Designing a minibinder for an SDR family oxidoreductase

The surface covered by this binder consisted of an exposed β-strand edge and the face of a neighbouring helix, with hydrophobic side chains between them and charged ones around the rim. It belonged to an SDR family NAD(P)-dependent oxidoreductase from Limosilactobacillus mucosae, and the sequence used may represent only one domain. None of these binders was made or assayed; all structures and outcomes were computed.

Target sequence: MAKDLENKTAIVTAASRGIGLAIAEKFVAEGAIVYMAVRDSEKNRQLTEQLHDQNENYRCVFYDAFDFTTYAPMIQQVVDEVGHLDILVNNCWHNGR

Starting binder, 63 residues: MKYLYVDVYLNLETLSEEEFRKVYELVAEAAAEFAESVEELRKEAEKEYKSTKKGKFRIKVEE

A model of the two together, with the target as the first chain:
Amino acid sequence: MAKDLENKTAIVTAASRGIGLAIAEKFVAEGAIVYMAVRDSEKNRQLTEQLHDQNENYRCVFYDAFDFTTYAPMIQQVVDEVGHLDILVNNCWHNGR
Amino acid sequence: MKYLYVDVYLNLETLSEEEFRKVYELVAEAAAEFAESVEELRKEAEKEYKSTKKGKFRIKVEE
Repeated sequence: MAKDLENKTAIVTAASRGIGLAIAEKFVAEGAIVYMAVRDSEKNRQLTEQLHDQNENYRCVFYDAFDFTTYAPMIQQVVDEVGHLDILVNNCWHNGR
Repeated sequence: MKYLYVDVYLNLETLSEEEFRKVYELVAEAAAEFAESVEELRKEAEKEYKSTKKGKFRIKVEE
């Protein structure tokens, strides 16, 4: 079957685990290039490098989820590297009630 | 109680309606792995899709 997101580029925030990682995996399985936006740490560098070794469509970009001023530079970096951005997934946790 | 909002922004200049729907389905499937109410997520997703012809949708995941 054809890959439904072939030639698309996405950023997924909070992508080092949980739902963010699951979204990144599903996008890559459909042929997308996915920039996993994660906090810059040794563990996250190792994770994204391991994923990239499995499939070159896994990529890595760094941001700070607690500093909204880091989001625009992150997005610009991806656009600079690939030339376009088709999908942005922003995962944000809130305390209810 | 803690909520996760998954905000998805889509470039409608580069994505077809089918690609939009596929992105939506994949995000909803991933969210369902972490939600107690898969059926409600699917219903909200269908409503959001119909209303989001402006290239954005949101999925809320409750724990």

The binder's first strand paired with the target's edge through backbone hydrogen bonds from Tyr3, Tyr5, Asp7 and Tyr9. Its helix lay across target Ile23, Lys26 and Phe27. Each variant was built on the current lead, meaning the best design so far, and compared with it. All edits were in the binder.

Val6Glu, Lys22Arg and Val23Ser, when compared with the starting lead, produced far looser predicted binding. Val23 in the helix had nestled against target Leu5, Phe27 and Ile87, which serine only grazed. Glu6 put a charge near target Ile19, while Arg22 kept the salt bridges to target Asp4 and Glu30. Polar groups in a hydrophobic seam were the likely problem, and the edits were dropped.

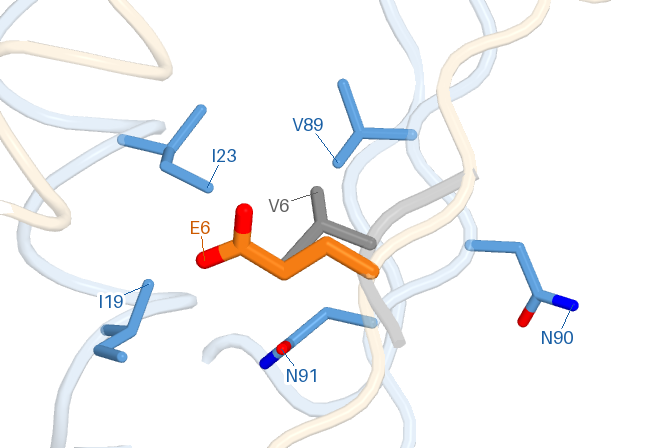
Val6Glu beside target Ile19, Ile23 and Val89, with the old side chain gray, the new one orange and target residues blue. Throughout, dashed lines are the polar contacts of just the one model drawn; a bond that most other predictions lack is treated as absent in the text.

Glu18Arg had essentially no effect on predicted binding. This helix position had lacked a stable partner, and arginine formed a salt bridge with target Asp4. Exposed ion pairs often gain little over contact with water, which may explain why the lead stood.

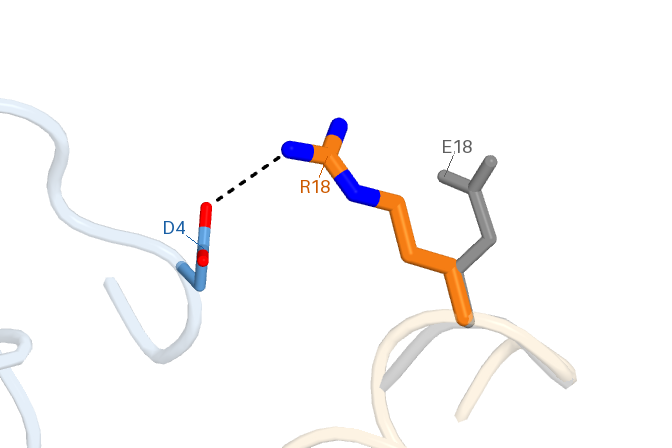
Glu18Arg with target Asp4.

Introducing Val6Ile, Glu19Gln and Glu36Lys was predicted to raise binding. The longer Ile6 rested on target Ile23, which valine had only brushed. Gln19 traded a salt bridge with target Lys8 for a hydrogen bond to the backbone of target Asp4, and loop position 36 stayed out of contact. Elsewhere, binder Tyr3 and Val61 gained packing while Leu10 and Phe34 lost it. No single edit could be credited, and all three entered the current lead.

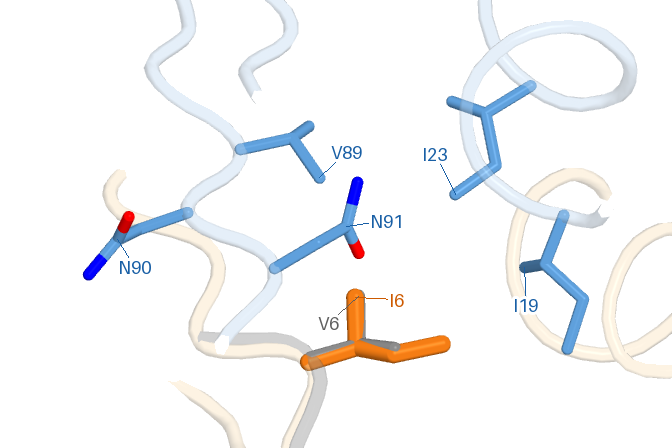
Val6Ile with target Ile19, Ile23 and Val89.

Checked computationally, Leu4Val with Ile6Val looked like an upgrade. Val4 kept leucine's contacts with target Ile19, Asn91, Cys92 and Trp93, while the restored Val6 drew back from target Ile23. Binder Leu10 and Phe34 regained packing, and Glu33 formed a salt bridge with target Lys26. Valine's preference for β-strands may have helped at position 4. Both edits were carried forward.

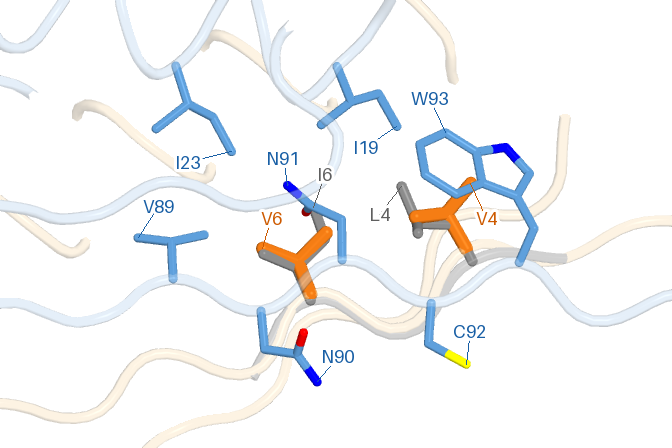
Leu4Val and Ile6Val with target Ile19, Ile23 and the stretch from Val89 to Trp93.

Tyr9His with Leu10Ser was strongly unfavorable for modelled binding. His9 preserved both the backbone hydrogen bond and the packing with target Leu88, but Ser10 gave up leucine's hold on target Ile87. Binder Leu15 picked up contact with that isoleucine, apparently without making up for the loss, and the Glu33 salt bridge disappeared. The lead was unchanged.

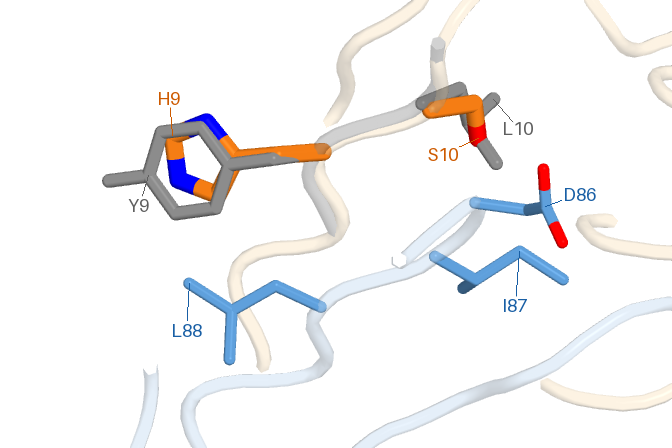
Tyr9His and Leu10Ser with target Asp86, Ile87 and Leu88.

Tyr3His and Leu26Asn, set against the current lead, produced much looser predicted binding. His3 maintained strand pairing but lost tyrosine's packing against target His94 and Gly96. In the helix, Asn26 still met target Lys26 and Phe27 but no longer Glu30, and the binder's Glu33 salt bridge was lost. An amide was probably a poor cover for the target's aromatic ring. Neither edit was kept.

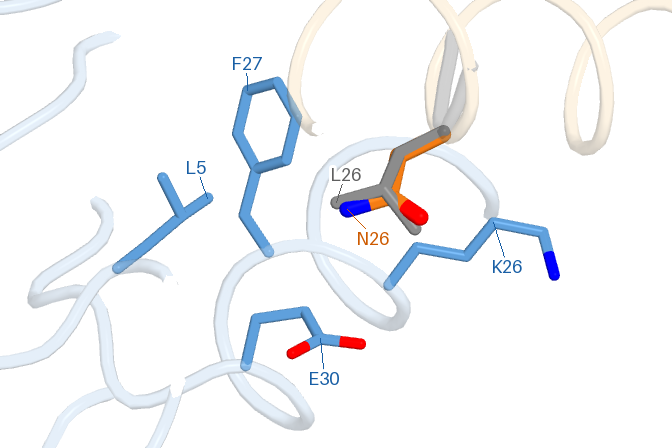
Leu26Asn with target Leu5, Lys26, Phe27 and Glu30.

Asp7Ser with Ala30Asp greatly weakened predicted binding and was discarded. Asp7 had paired through its backbone with target Asn90, and Ala30 had fitted against target Ala22, Ile23 and Lys26. The variant could not be placed reliably on the target, so its contacts were unknown. Forcing a carboxylate into the space of a methyl group was a plausible cause.

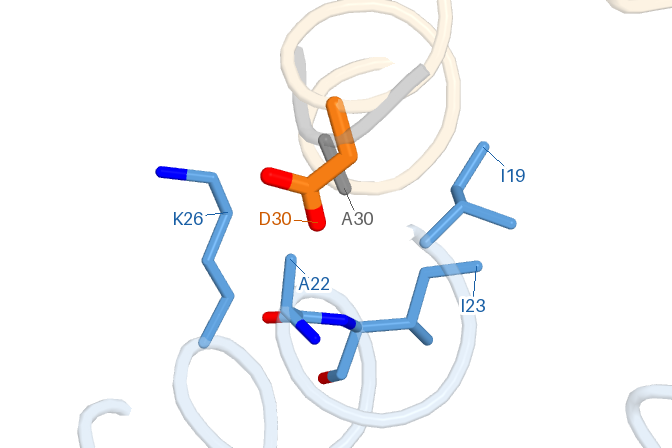
Ala30Asp with target Ile19, Ala22, Ile23 and Lys26.

Introducing Ala28Leu was expected to raise binding, and this variant became the current lead. Neither residue at this helix position made lasting contact with the target, so the contacts did not explain the gain. Leucine may have steadied the binder's own fold.

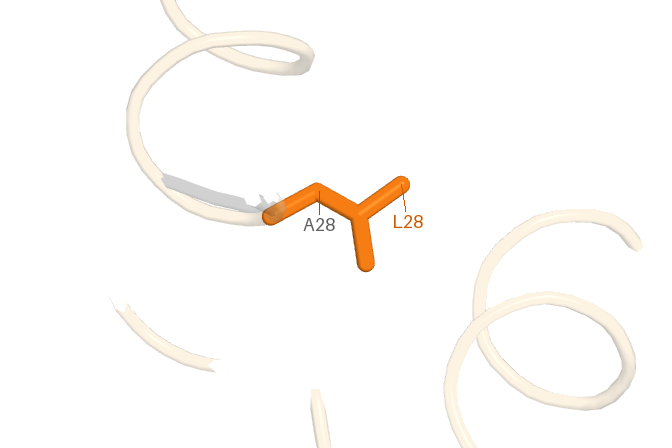
Ala28Leu, with no target residue near enough to draw.

In the calculations, Met1Ser with Glu18Arg looked like an even trade. Ser1 lost the terminal backbone hydrogen bond to target Gly96 and only skimmed target Asn95, while Arg18 again paired with target Asp4. Since Glu18Arg alone had been neutral, the first residue seemed to matter little. The lead was retained.

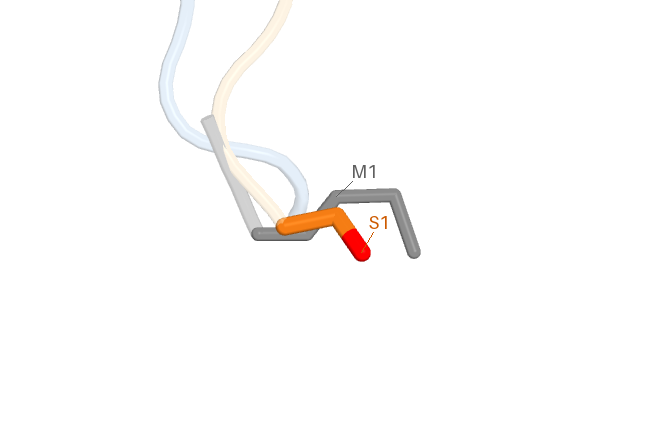
Met1Ser, with no target residue within drawing range.

The combination of Tyr3Arg, Val4Met and Phe34Met was highly unfavorable for computed binding. Arg3 kept its backbone bond to target His94 but lost the ring's packing there. Met4 added target Asn91 to valine's partners, Met34 still covered target Gly18 and Ile19, and binder Met1 lost its backbone bond. Flexible chains may have replaced the more rigid ones poorly despite similar contacts, and the variant was set aside.

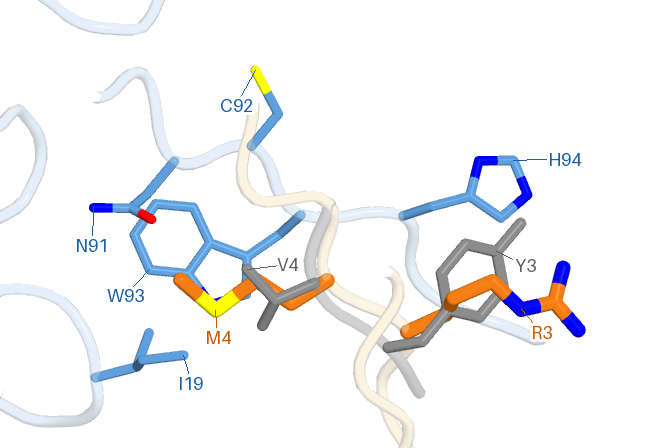
Val4Met and Tyr3Arg with target Ile19, Asn91, Trp93 and His94.

Tyr9Trp, Asn11Trp and Thr14Glu produced looser predicted binding than the current lead, which stayed in place. Trp9 engaged target Leu88 as tyrosine had, and Trp11 in the loop spread over target Leu85 through Leu88. However, Thr14's hydrogen bond to target Asp86 gave way to a carboxylate beside that aspartate, and binder Val23 lost target Ile87. Charge repulsion may have outweighed the added packing.

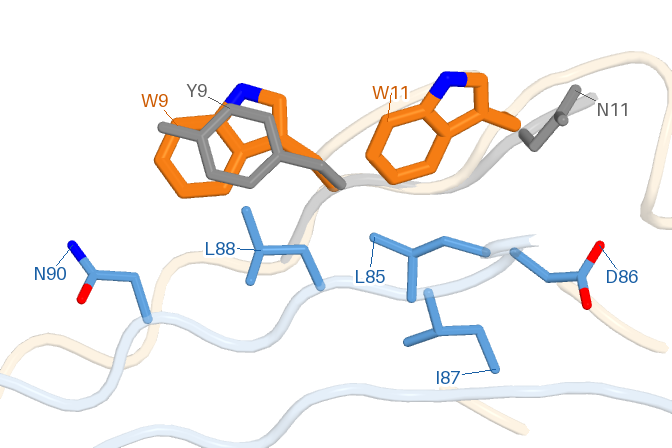
Asn11Trp and Tyr9Trp with target Leu85, Asp86, Ile87 and Leu88.

Val6Glu with Tyr9Ile weakened modelled binding and was not adopted. Ile9 retained the contacts with target Leu88. Glu6 pressed more closely than valine against target Ile19, Ile23 and Asn91, but burying a charge costs hydration, so closer contact was probably a liability here.

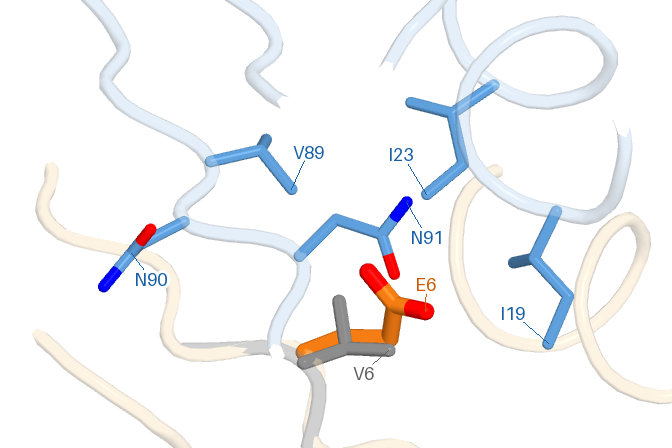
Val6Glu with target Ile19, Ile23 and Asn91.

Introducing Leu15Phe and Phe34Asp was predicted to lower binding. Phe15 reached from the loop to target Ile87, while binder Leu10 and Val23 both lost that residue, suggesting crowding. Asp34 hydrogen-bonded to the backbone of target Ile19 and still lay against it, but the aromatic cover over target Gly18 was gone. The current lead stood.

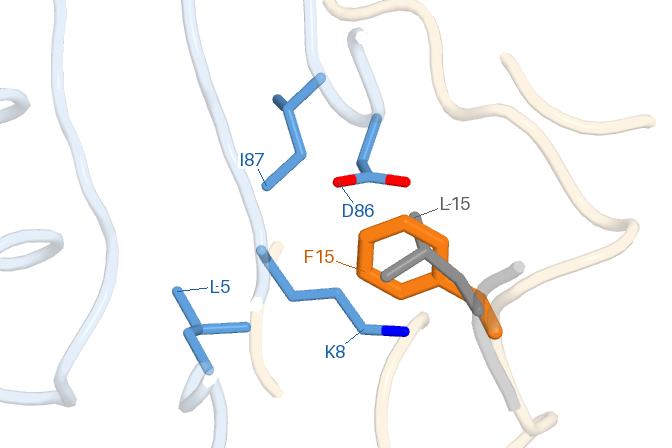
Leu15Phe with target Leu5, Lys8, Asp86 and Ile87.

When modelled, Tyr3Arg with Val8Asn looked like a downgrade and was left behind. Arg3 again held the backbone of target His94 without packing against it. Asn8 still touched target Val89, though a polar amide presumably suited that neighbour, and the strand itself, less well than valine.

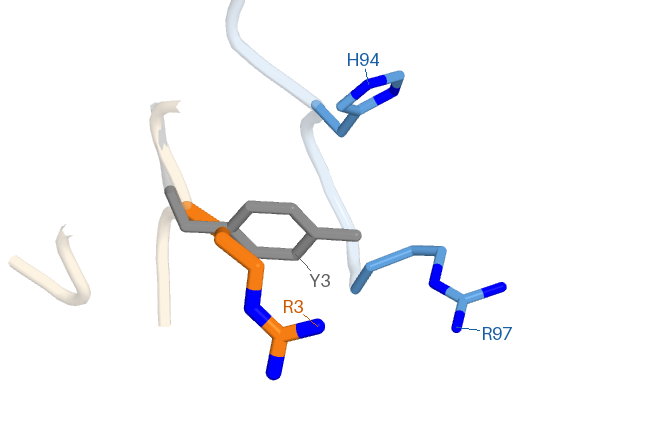
Tyr3Arg with target His94 and Arg97.

Together, Tyr5Val, Val6Ile and Glu63Val were neutral for predicted binding, so the lead did not change. Val5 kept the backbone bond to target Cys92 and the contact with target His94. Ile6 reached target Ile23, binder Val61 lost target Ile19, and position 63 remained peripheral. Small gains and losses may have cancelled.

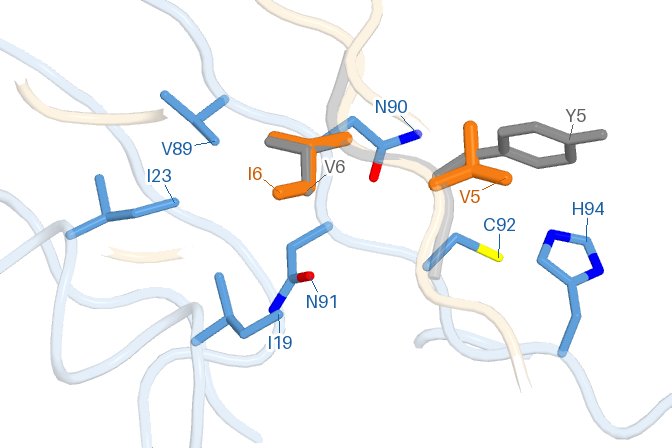
Tyr5Val and Val6Ile with target Ile19, Ile23, Cys92 and His94.

Glu18Arg alone, now compared with a lead carrying Leu28, produced equivalent predicted binding and was not kept. Arginine once more supplied a salt bridge to target Asp4 where glutamate had no partner, again with no evident benefit.

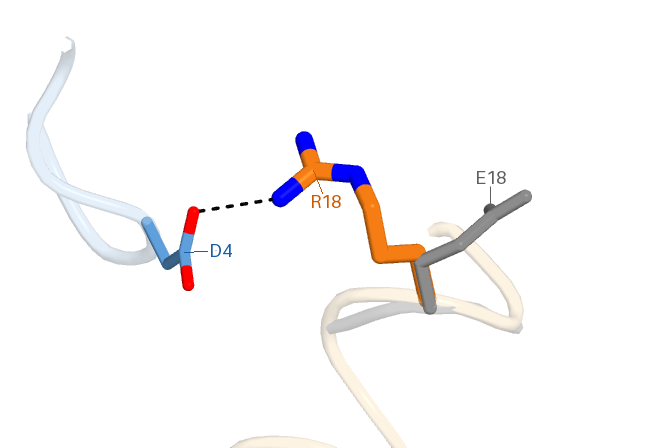
Glu18Arg beside target Asp4.

Thr14Tyr, Leu26Ala and Ala30Ile weakened computed binding and were rejected. Tyr14 lost the hydrogen bond to target Asp86, and Ala26 fell short of target Phe27 and Glu30. Ile30 kept alanine's partners, but its bulk may have shifted the helix. Binder Val4, Leu15 and Lys22 also changed contacts, so the cost could not be assigned to one edit.

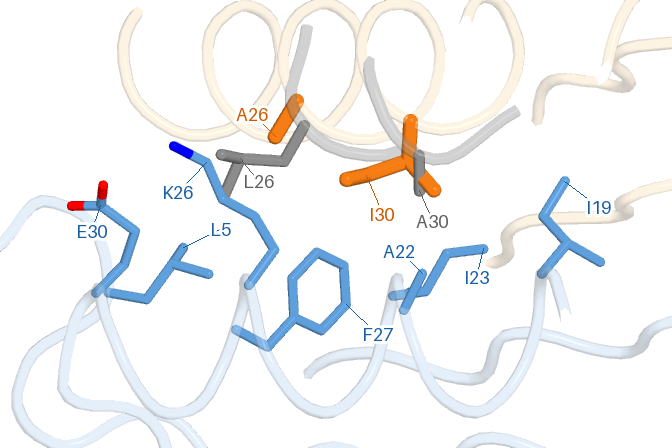
Ala30Ile and Leu26Ala with target Ala22, Ile23, Lys26, Phe27 and Glu30.

The best design overall was the lead established by Ala28Leu. It carried Leu4Val, Glu19Gln, Ala28Leu and Glu36Lys, and its predicted binding was far better than that of the starting binder.

Final sequence: MKYVYVDVYLNLETLSEEQFRKVYELVLEAAAEFAKSVEELRKEAEKEYKSTKKGKFRIKVEE

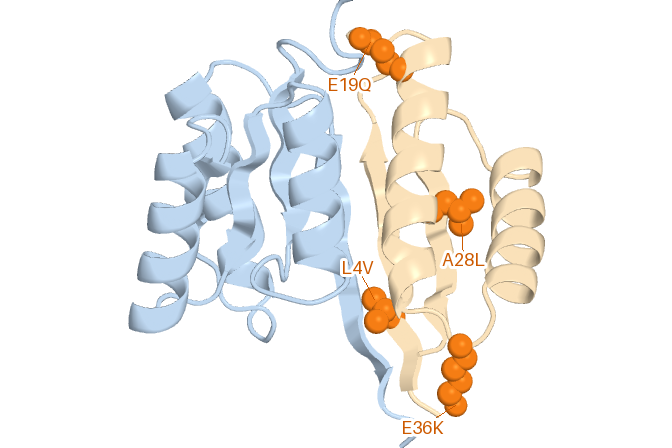
The final complex, with the target pale blue, the binder pale orange and side chains that differ from the start as orange spheres.

The predictions favored a binder that paired its backbone with the target's edge strand through positions 3, 5, 7, 9 and 11. Along that binder strand, they favored tyrosine at 3 against target His94, compact hydrophobic residues at 4, 6 and 8, and leucine at 10 against target Ile87. In the loop, threonine at 14 offered target Asp86 a hydrogen bond. The favored helix presented nonpolar Val23, Leu26, Val27 and Phe34 with a small Ala30, placed leucine at 28 away from the target, and met the rim with complementary charges at 22, 29 and 33.

Most of these preferences were inferred from grouped edits. With that caution, the predictions argued against polar or charged residues in the hydrophobic seam, an acid beside target Asp86, and extra bulk in the loop near target Ile87. An added salt bridge from position 18 brought no predicted gain.